Designing a minibinder against a Paenibacillus flavodoxin family protein

The target is a flavodoxin family protein from Paenibacillus, or possibly one domain of it.

Target sequence: MKFLHIDGSSREDGNASTLAKYLLQDLPFEEIALRDYQIQLITDERHSEQGFVPLGDDYDRLLPTFLEADYVVFSSPIYWYGLSAQLKAFIDRWSESMRIVPDFQAKIKHKKVFLIIVGGDDPYRKGLPTVQQFEYIAEFLELDLQGHLIGIGNKPDDILQDHIALNQAKQINQQLQHIKESVQ

The site spans helices, strands and a loop, mixing charged and nonpolar surface. The binder is a helical minibinder of 69 residues.

Starting binder sequence: DEIIEAANAFFKENEEALQELLAKGRDVTSEDIDNFIDAHREQLVSEELYEAAERIIYNMRGTGILFLQ

Backbone model:
């Protein structure tokens, strides 16, 4: 089982990133902190004369790591009741990959995914639309959505005071320890 | 943590009703959650337990697994 953390935080000490590390504690995982890469925003070329072409940016270099992962944890702050611009930019490029990456949809079908979001404005209730958007994305691509965690945090390290979210992350971690090696 | 243990005990005590709520999967709304919590208010003896139960349900919604941990 190859675990990947895609960190959509805009800063190194993001609350959602911290919660994701509790979820992945004592598991070997790769990490992609999207803020450290230059991922060009999608331009929708699906109906242009040339169509989508590879941009040669950091997205193209990161994509093999994403495709090889068995279990991907996405973490993001809640910005304006949605995913961070960094994470959305990465996900938006999937429209390009569906056109130009051979067998892209078949390669990500059934990939296990988990969403972590953290916000400061009643996030358990007001973060639900963000979860629902991600649920539609997973449904469309037939991803195996394992679940989500919403946590409370605004200032750096605030998530450490959300003991409910931390405990739920630890419970999910125990489940992940039992499935860390696929036998199929 | 005593509050988390109390919340888990509450969920075990009300497992059938909780499973009925969560069976709607992704169609579970905030109103559905509020109604479930209000229907069991007498068992949620403190504000801390009430809030813990509510928050845990928001993270169980759509998954089906987390309440057994």

All structures and shifts in binding described here come from computation, not experiment. Each mutant is compared with the baseline, the best design so far, which at first is the starting binder.

Binder loop residue R26 touches target E135 and forms a salt bridge with E139. Would R26Y bind better or worse than the baseline? Far worse, by prediction. The tyrosine lies against target E135, L145 and H148 and hydrogen-bonds to H148, but this apparently cannot replace a positive charge beside the glutamates.

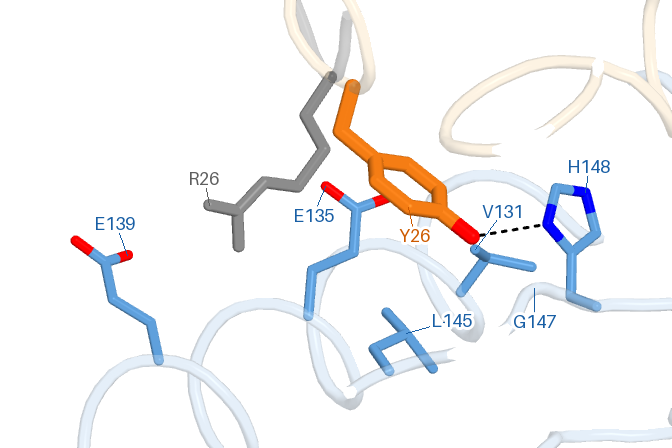
R26Y, with the old side chain gray, the new one orange and target residues, including E135, E139 and H148, blue. Dashes in these pictures mark polar contacts in a single prediction; the description keeps to bonds found in a majority of the models.

S30, in the binder's second helix, grazes target R125 and L128. Does S30W lose affinity? Yes, predicted affinity falls. The tryptophan rests on target R125, and the contacts do not explain the loss.

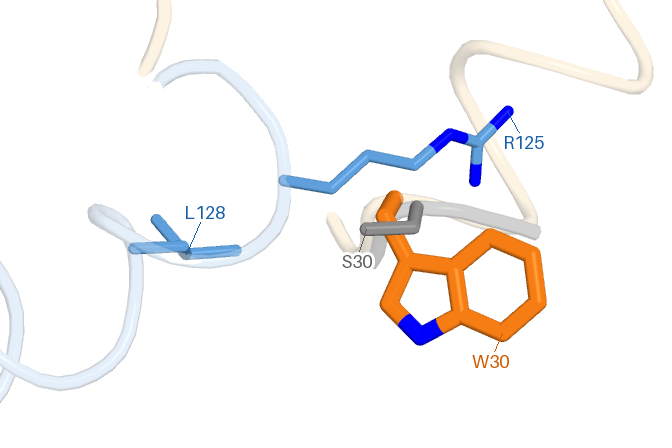
S30W beside target R125 and L128.

Y58, in the binder's third helix, lies against target Y124 and R125, hydrogen-bonding to R125 and, through its backbone, to H148. Does Y58Q hurt or help? It hurts predicted binding greatly. Glutamine keeps the backbone bond but touches target L128 instead, and the salt bridges from binder D34 and E54 to R125 disappear. The ring may hold that arginine in place for its partners.

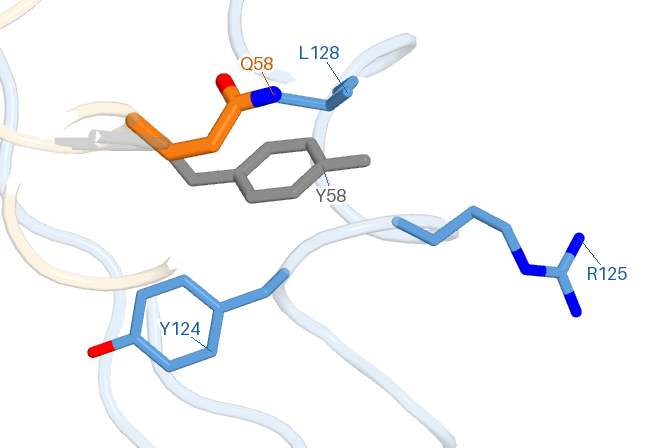
Y58Q with target Y124, R125 and L128.

I4, in the binder's first helix, sits against target I164 and N167. Would I4A bind better or worse than the baseline? Worse, in the prediction. Alanine only brushes N167 and is probably too small for this spot.

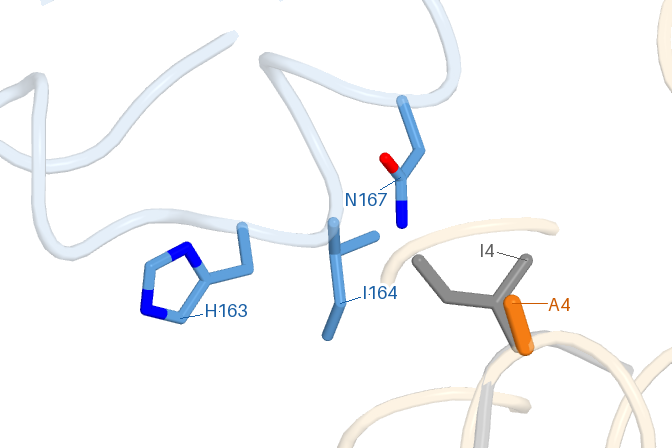
I4A near target H163, I164 and N167.

Binder loop residue L66 rests on target I172. Does L66M lose affinity? No, computed affinity is about the same, and the baseline stays. Methionine finds no lasting contact, suggesting that the leucine's contact contributes little.

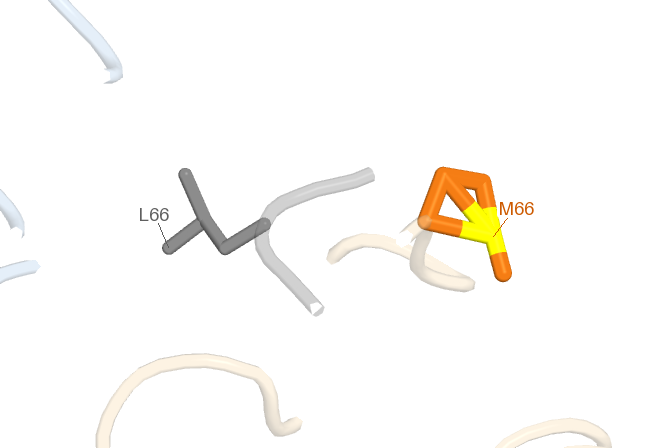
L66M, with the old binder overlaid on the new pose and no target residue near enough to draw.

N59, in the binder's third helix, touches target Y124 and L149 and hydrogen-bonds to Q168 and the I150 backbone, while the binder's terminal Q69 has no stable contact. Does N59Y+Q69N hurt or help? Modelled binding suffers greatly. Y59 meets target H148, L149, Q168 and I172 without those hydrogen bonds, and N69 skims N167 and Q171. The lost bonds are the likely cause, though neither change is tested alone.

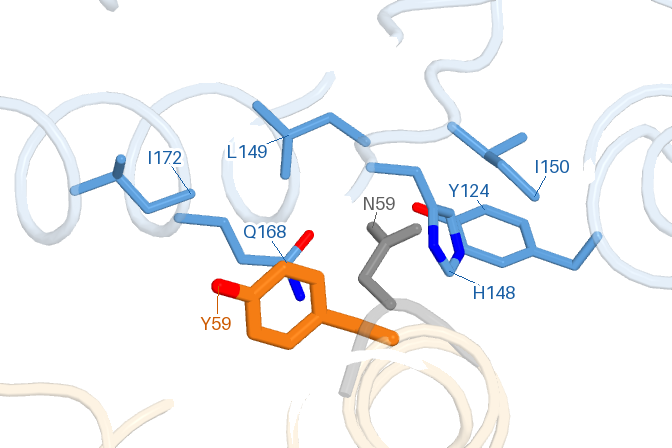
N59Y among target Y124, H148, L149, I150, Q168 and I172.

Binder loop residue R61 touches target L128 and forms a salt bridge with E135, whereas binder Q69 has no regular partner. Would R61L+Q69M bind better or worse than the baseline? It is predicted to bind worse. L61 still touches L128, and M69 stays unengaged. The missing salt bridge plausibly explains the pair's result.

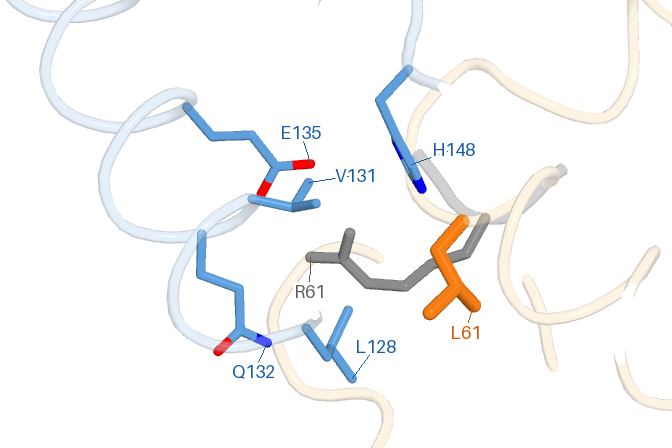
R61L with target L128, Q132 and E135.

Binder I4 contacts target I164 and N167, and binder R61 contacts target L128 and E135. Does I4S+R61F lose affinity? Yes, the predicted loss is large. S4 hydrogen-bonds to target N167, and the F61 backbone to H148. These bonds seem a poor trade for the lost packing and charge pairing, but the two changes cannot be weighed separately.

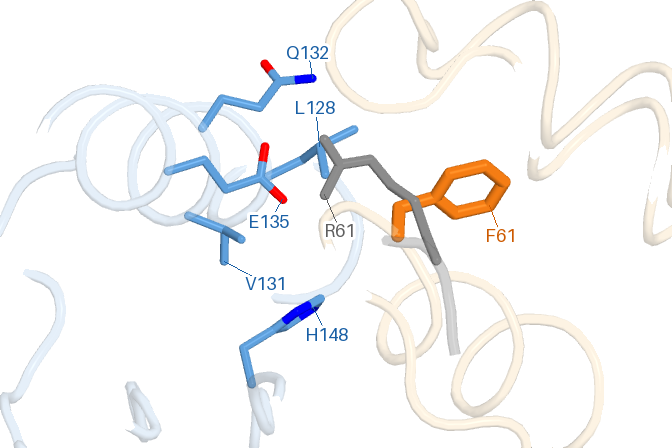
R61F with target L128, E135 and H148.

Binder L66 still leans on target I172. Does L66D hurt or help? It helps predicted binding and enters the baseline. Aspartate only grazes target Q175, but binder I65 now covers I172, and the backbone of binder F67 hydrogen-bonds to target Q171. A charged residue that prefers water may encourage this loop arrangement in a way leucine and methionine do not.

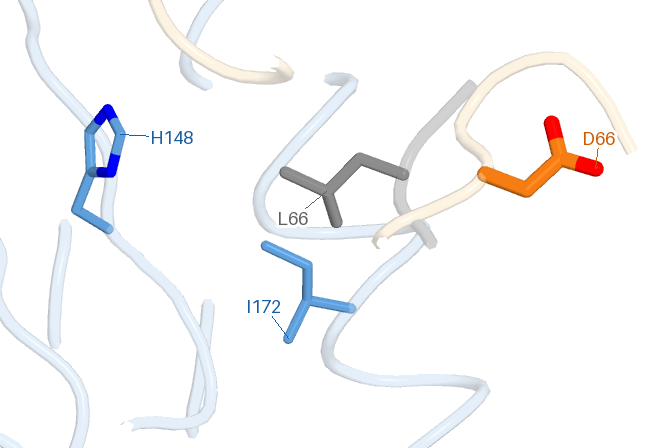
L66D near target H148 and I172.

A52, in the binder's third helix, touches target I164. Would A52E bind better or worse than the new baseline? Worse, as computed. Glutamate keeps the contact, so the cost may lie in placing a charge against a nonpolar side chain.

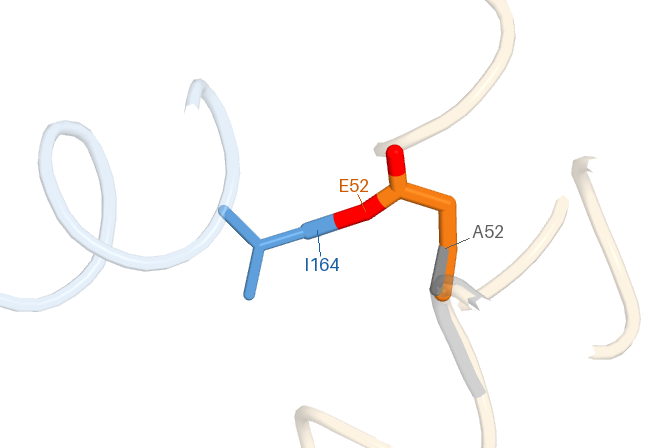
A52E beside target I164.

R55, in the binder's third helix, lies against target Y124 and I164, and binder loop residue T63 touches target G147. Does R55F+T63L lose affinity? Yes, predicted affinity drops sharply. F55 adds target I152, while L63 moves to F114 and I172. Binder I65 loses its contact with I172, and binder N59 its packing against target I150. Together, the new nonpolar groups may displace useful neighbors.

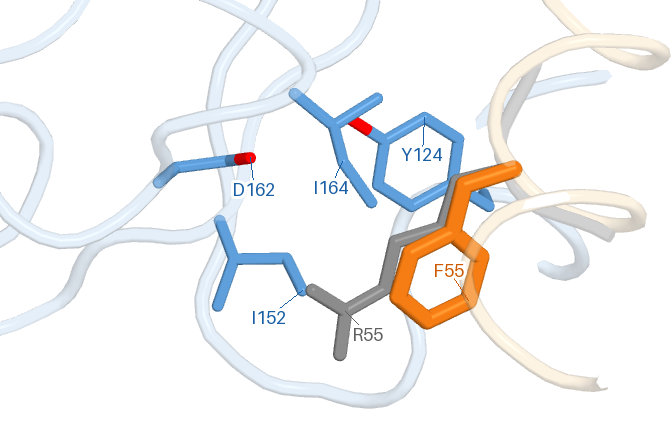
R55F among target Y124, I152, D162 and I164.

With binder R55 still on target Y124 and I164, and binder T63 on target G147, does R55K+T63S hurt or help? It helps modelled binding, and both changes are carried forward. Lysine keeps the arginine's contacts, serine lightly touches target Q146 and G147, and binder G64 gains a backbone-to-backbone hydrogen bond with Q146. The loop may fit more closely, though neither change can be credited alone.

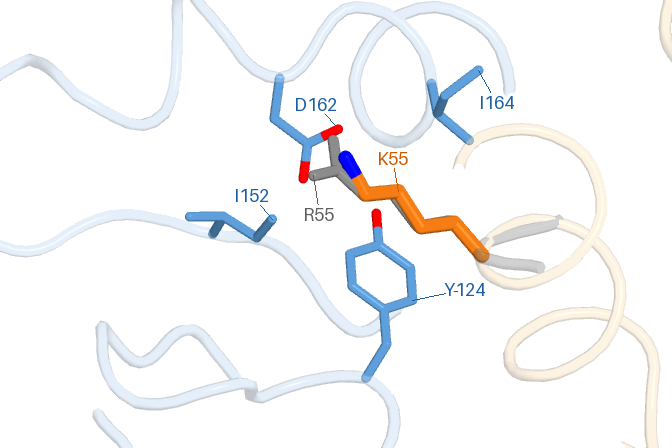
R55K among target Y124, I152, D162 and I164.

Binder I4 continues to meet target I164 and N167. Would I4V bind better or worse than the baseline? Neither, as predicted binding is about the same, so isoleucine stays. Valine gives up I164 but still presses on N167, apparently retaining enough bulk where alanine does not.

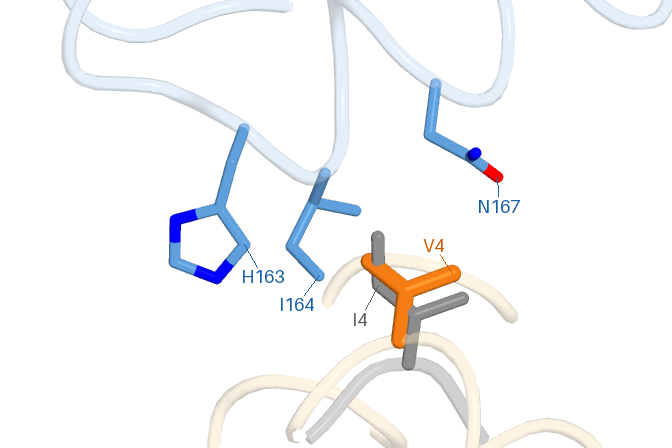
I4V near target H163, I164 and N167.

Binder R61 rests on target L128 and pairs with E135. Does R61H lose affinity? Yes, a great deal in the prediction. Histidine keeps L128 but loses the salt bridge, and the bond from binder G64 to target Q146 also goes. Shorter and mostly uncharged, histidine probably cannot serve E135, which fits the leucine and phenylalanine mutants too.

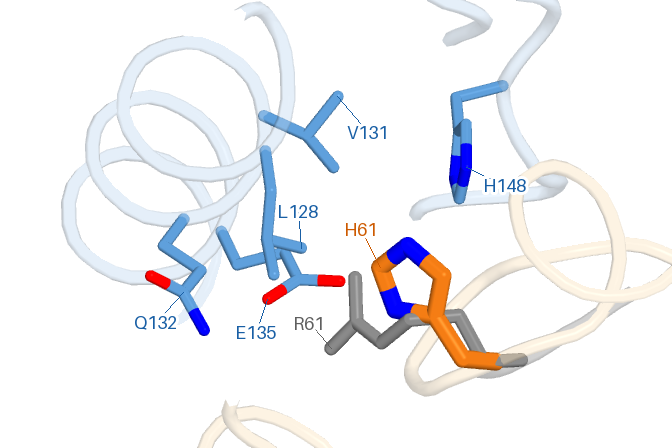
R61H with target L128, Q132 and E135.

Binder loop residue G64 meets target Q146 through a hydrogen bond between backbones. Does G64K hurt or help? It helps computed binding and joins the baseline. Lysine preserves that bond, lies along Q146 and forms a salt bridge with target D144, while binder S63 gains a hydrogen bond to the Q146 backbone. Adding a complementary charge to an existing backbone pairing likely explains the gain.

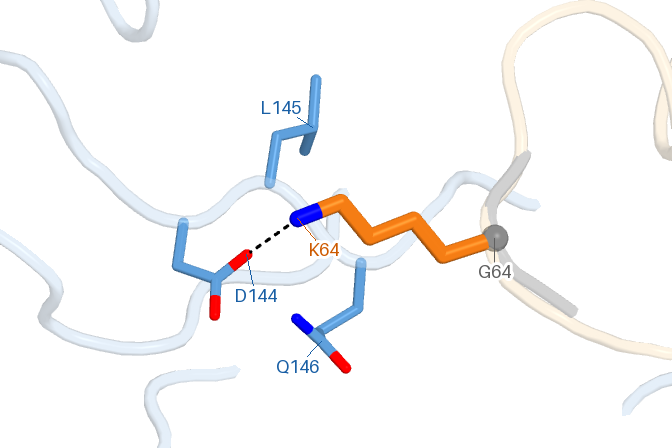
G64K beside target D144, L145 and Q146.

Binder K64 now engages target D144 and Q146. Would K64R bind better or worse than the baseline? About the same, by prediction, so lysine stays. Arginine makes the same contacts, suggesting that either long, positive side chain serves.

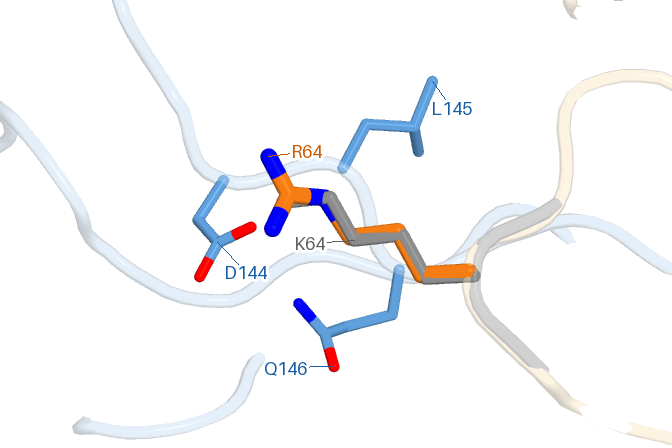
K64R beside target D144, L145 and Q146.

The best design overall carries R55K+T63S+G64K+L66D. It is predicted to bind far better than the starting binder, and its interface is modelled with confidence.

Final binder sequence: DEIIEAANAFFKENEEALQELLAKGRDVTSEDIDNFIDAHREQLVSEELYEAAEKIIYNMRGSKIDFLQ

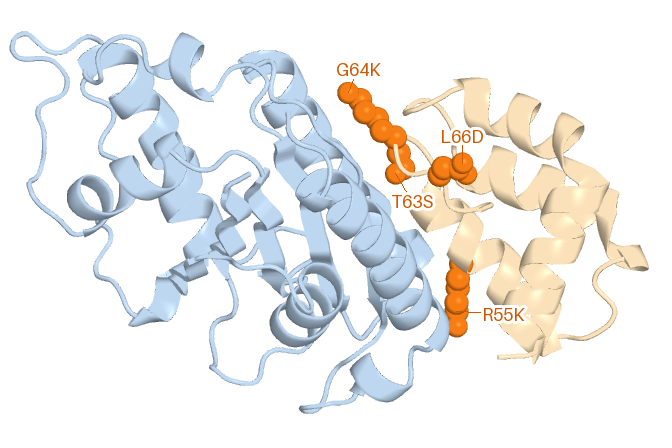
The final complex, with the target pale blue, the binder pale orange and side chains that differ from the start as orange spheres.

Against this target, the predictions favor matched charges: arginines at binder positions 26 and 61 for target E139 and E135, and lysine or arginine at 64 for target D144. Binder D34 and E54 pair with target R125, though neither is varied. On the third helix, they favor tyrosine at 58 against target Y124 and R125 and, probably, asparagine at 59 for its hydrogen bonds to target I150 and Q168.

Near target I164 and N167, the preferred binder residues are alanine at 52 and isoleucine or valine at 4. Lysine at 55 and serine at 63 are favored as a pair, and so is aspartate at 66 on its own, with binder I65 and F67 covering target I172. The predictions argue against removing the arginines at 26 and 61, shrinking position 4 to alanine or putting glutamate at 52. They also discourage added bulk, such as tryptophan at 30 or phenylalanine at 55 with leucine at 63, even when it brings new contacts.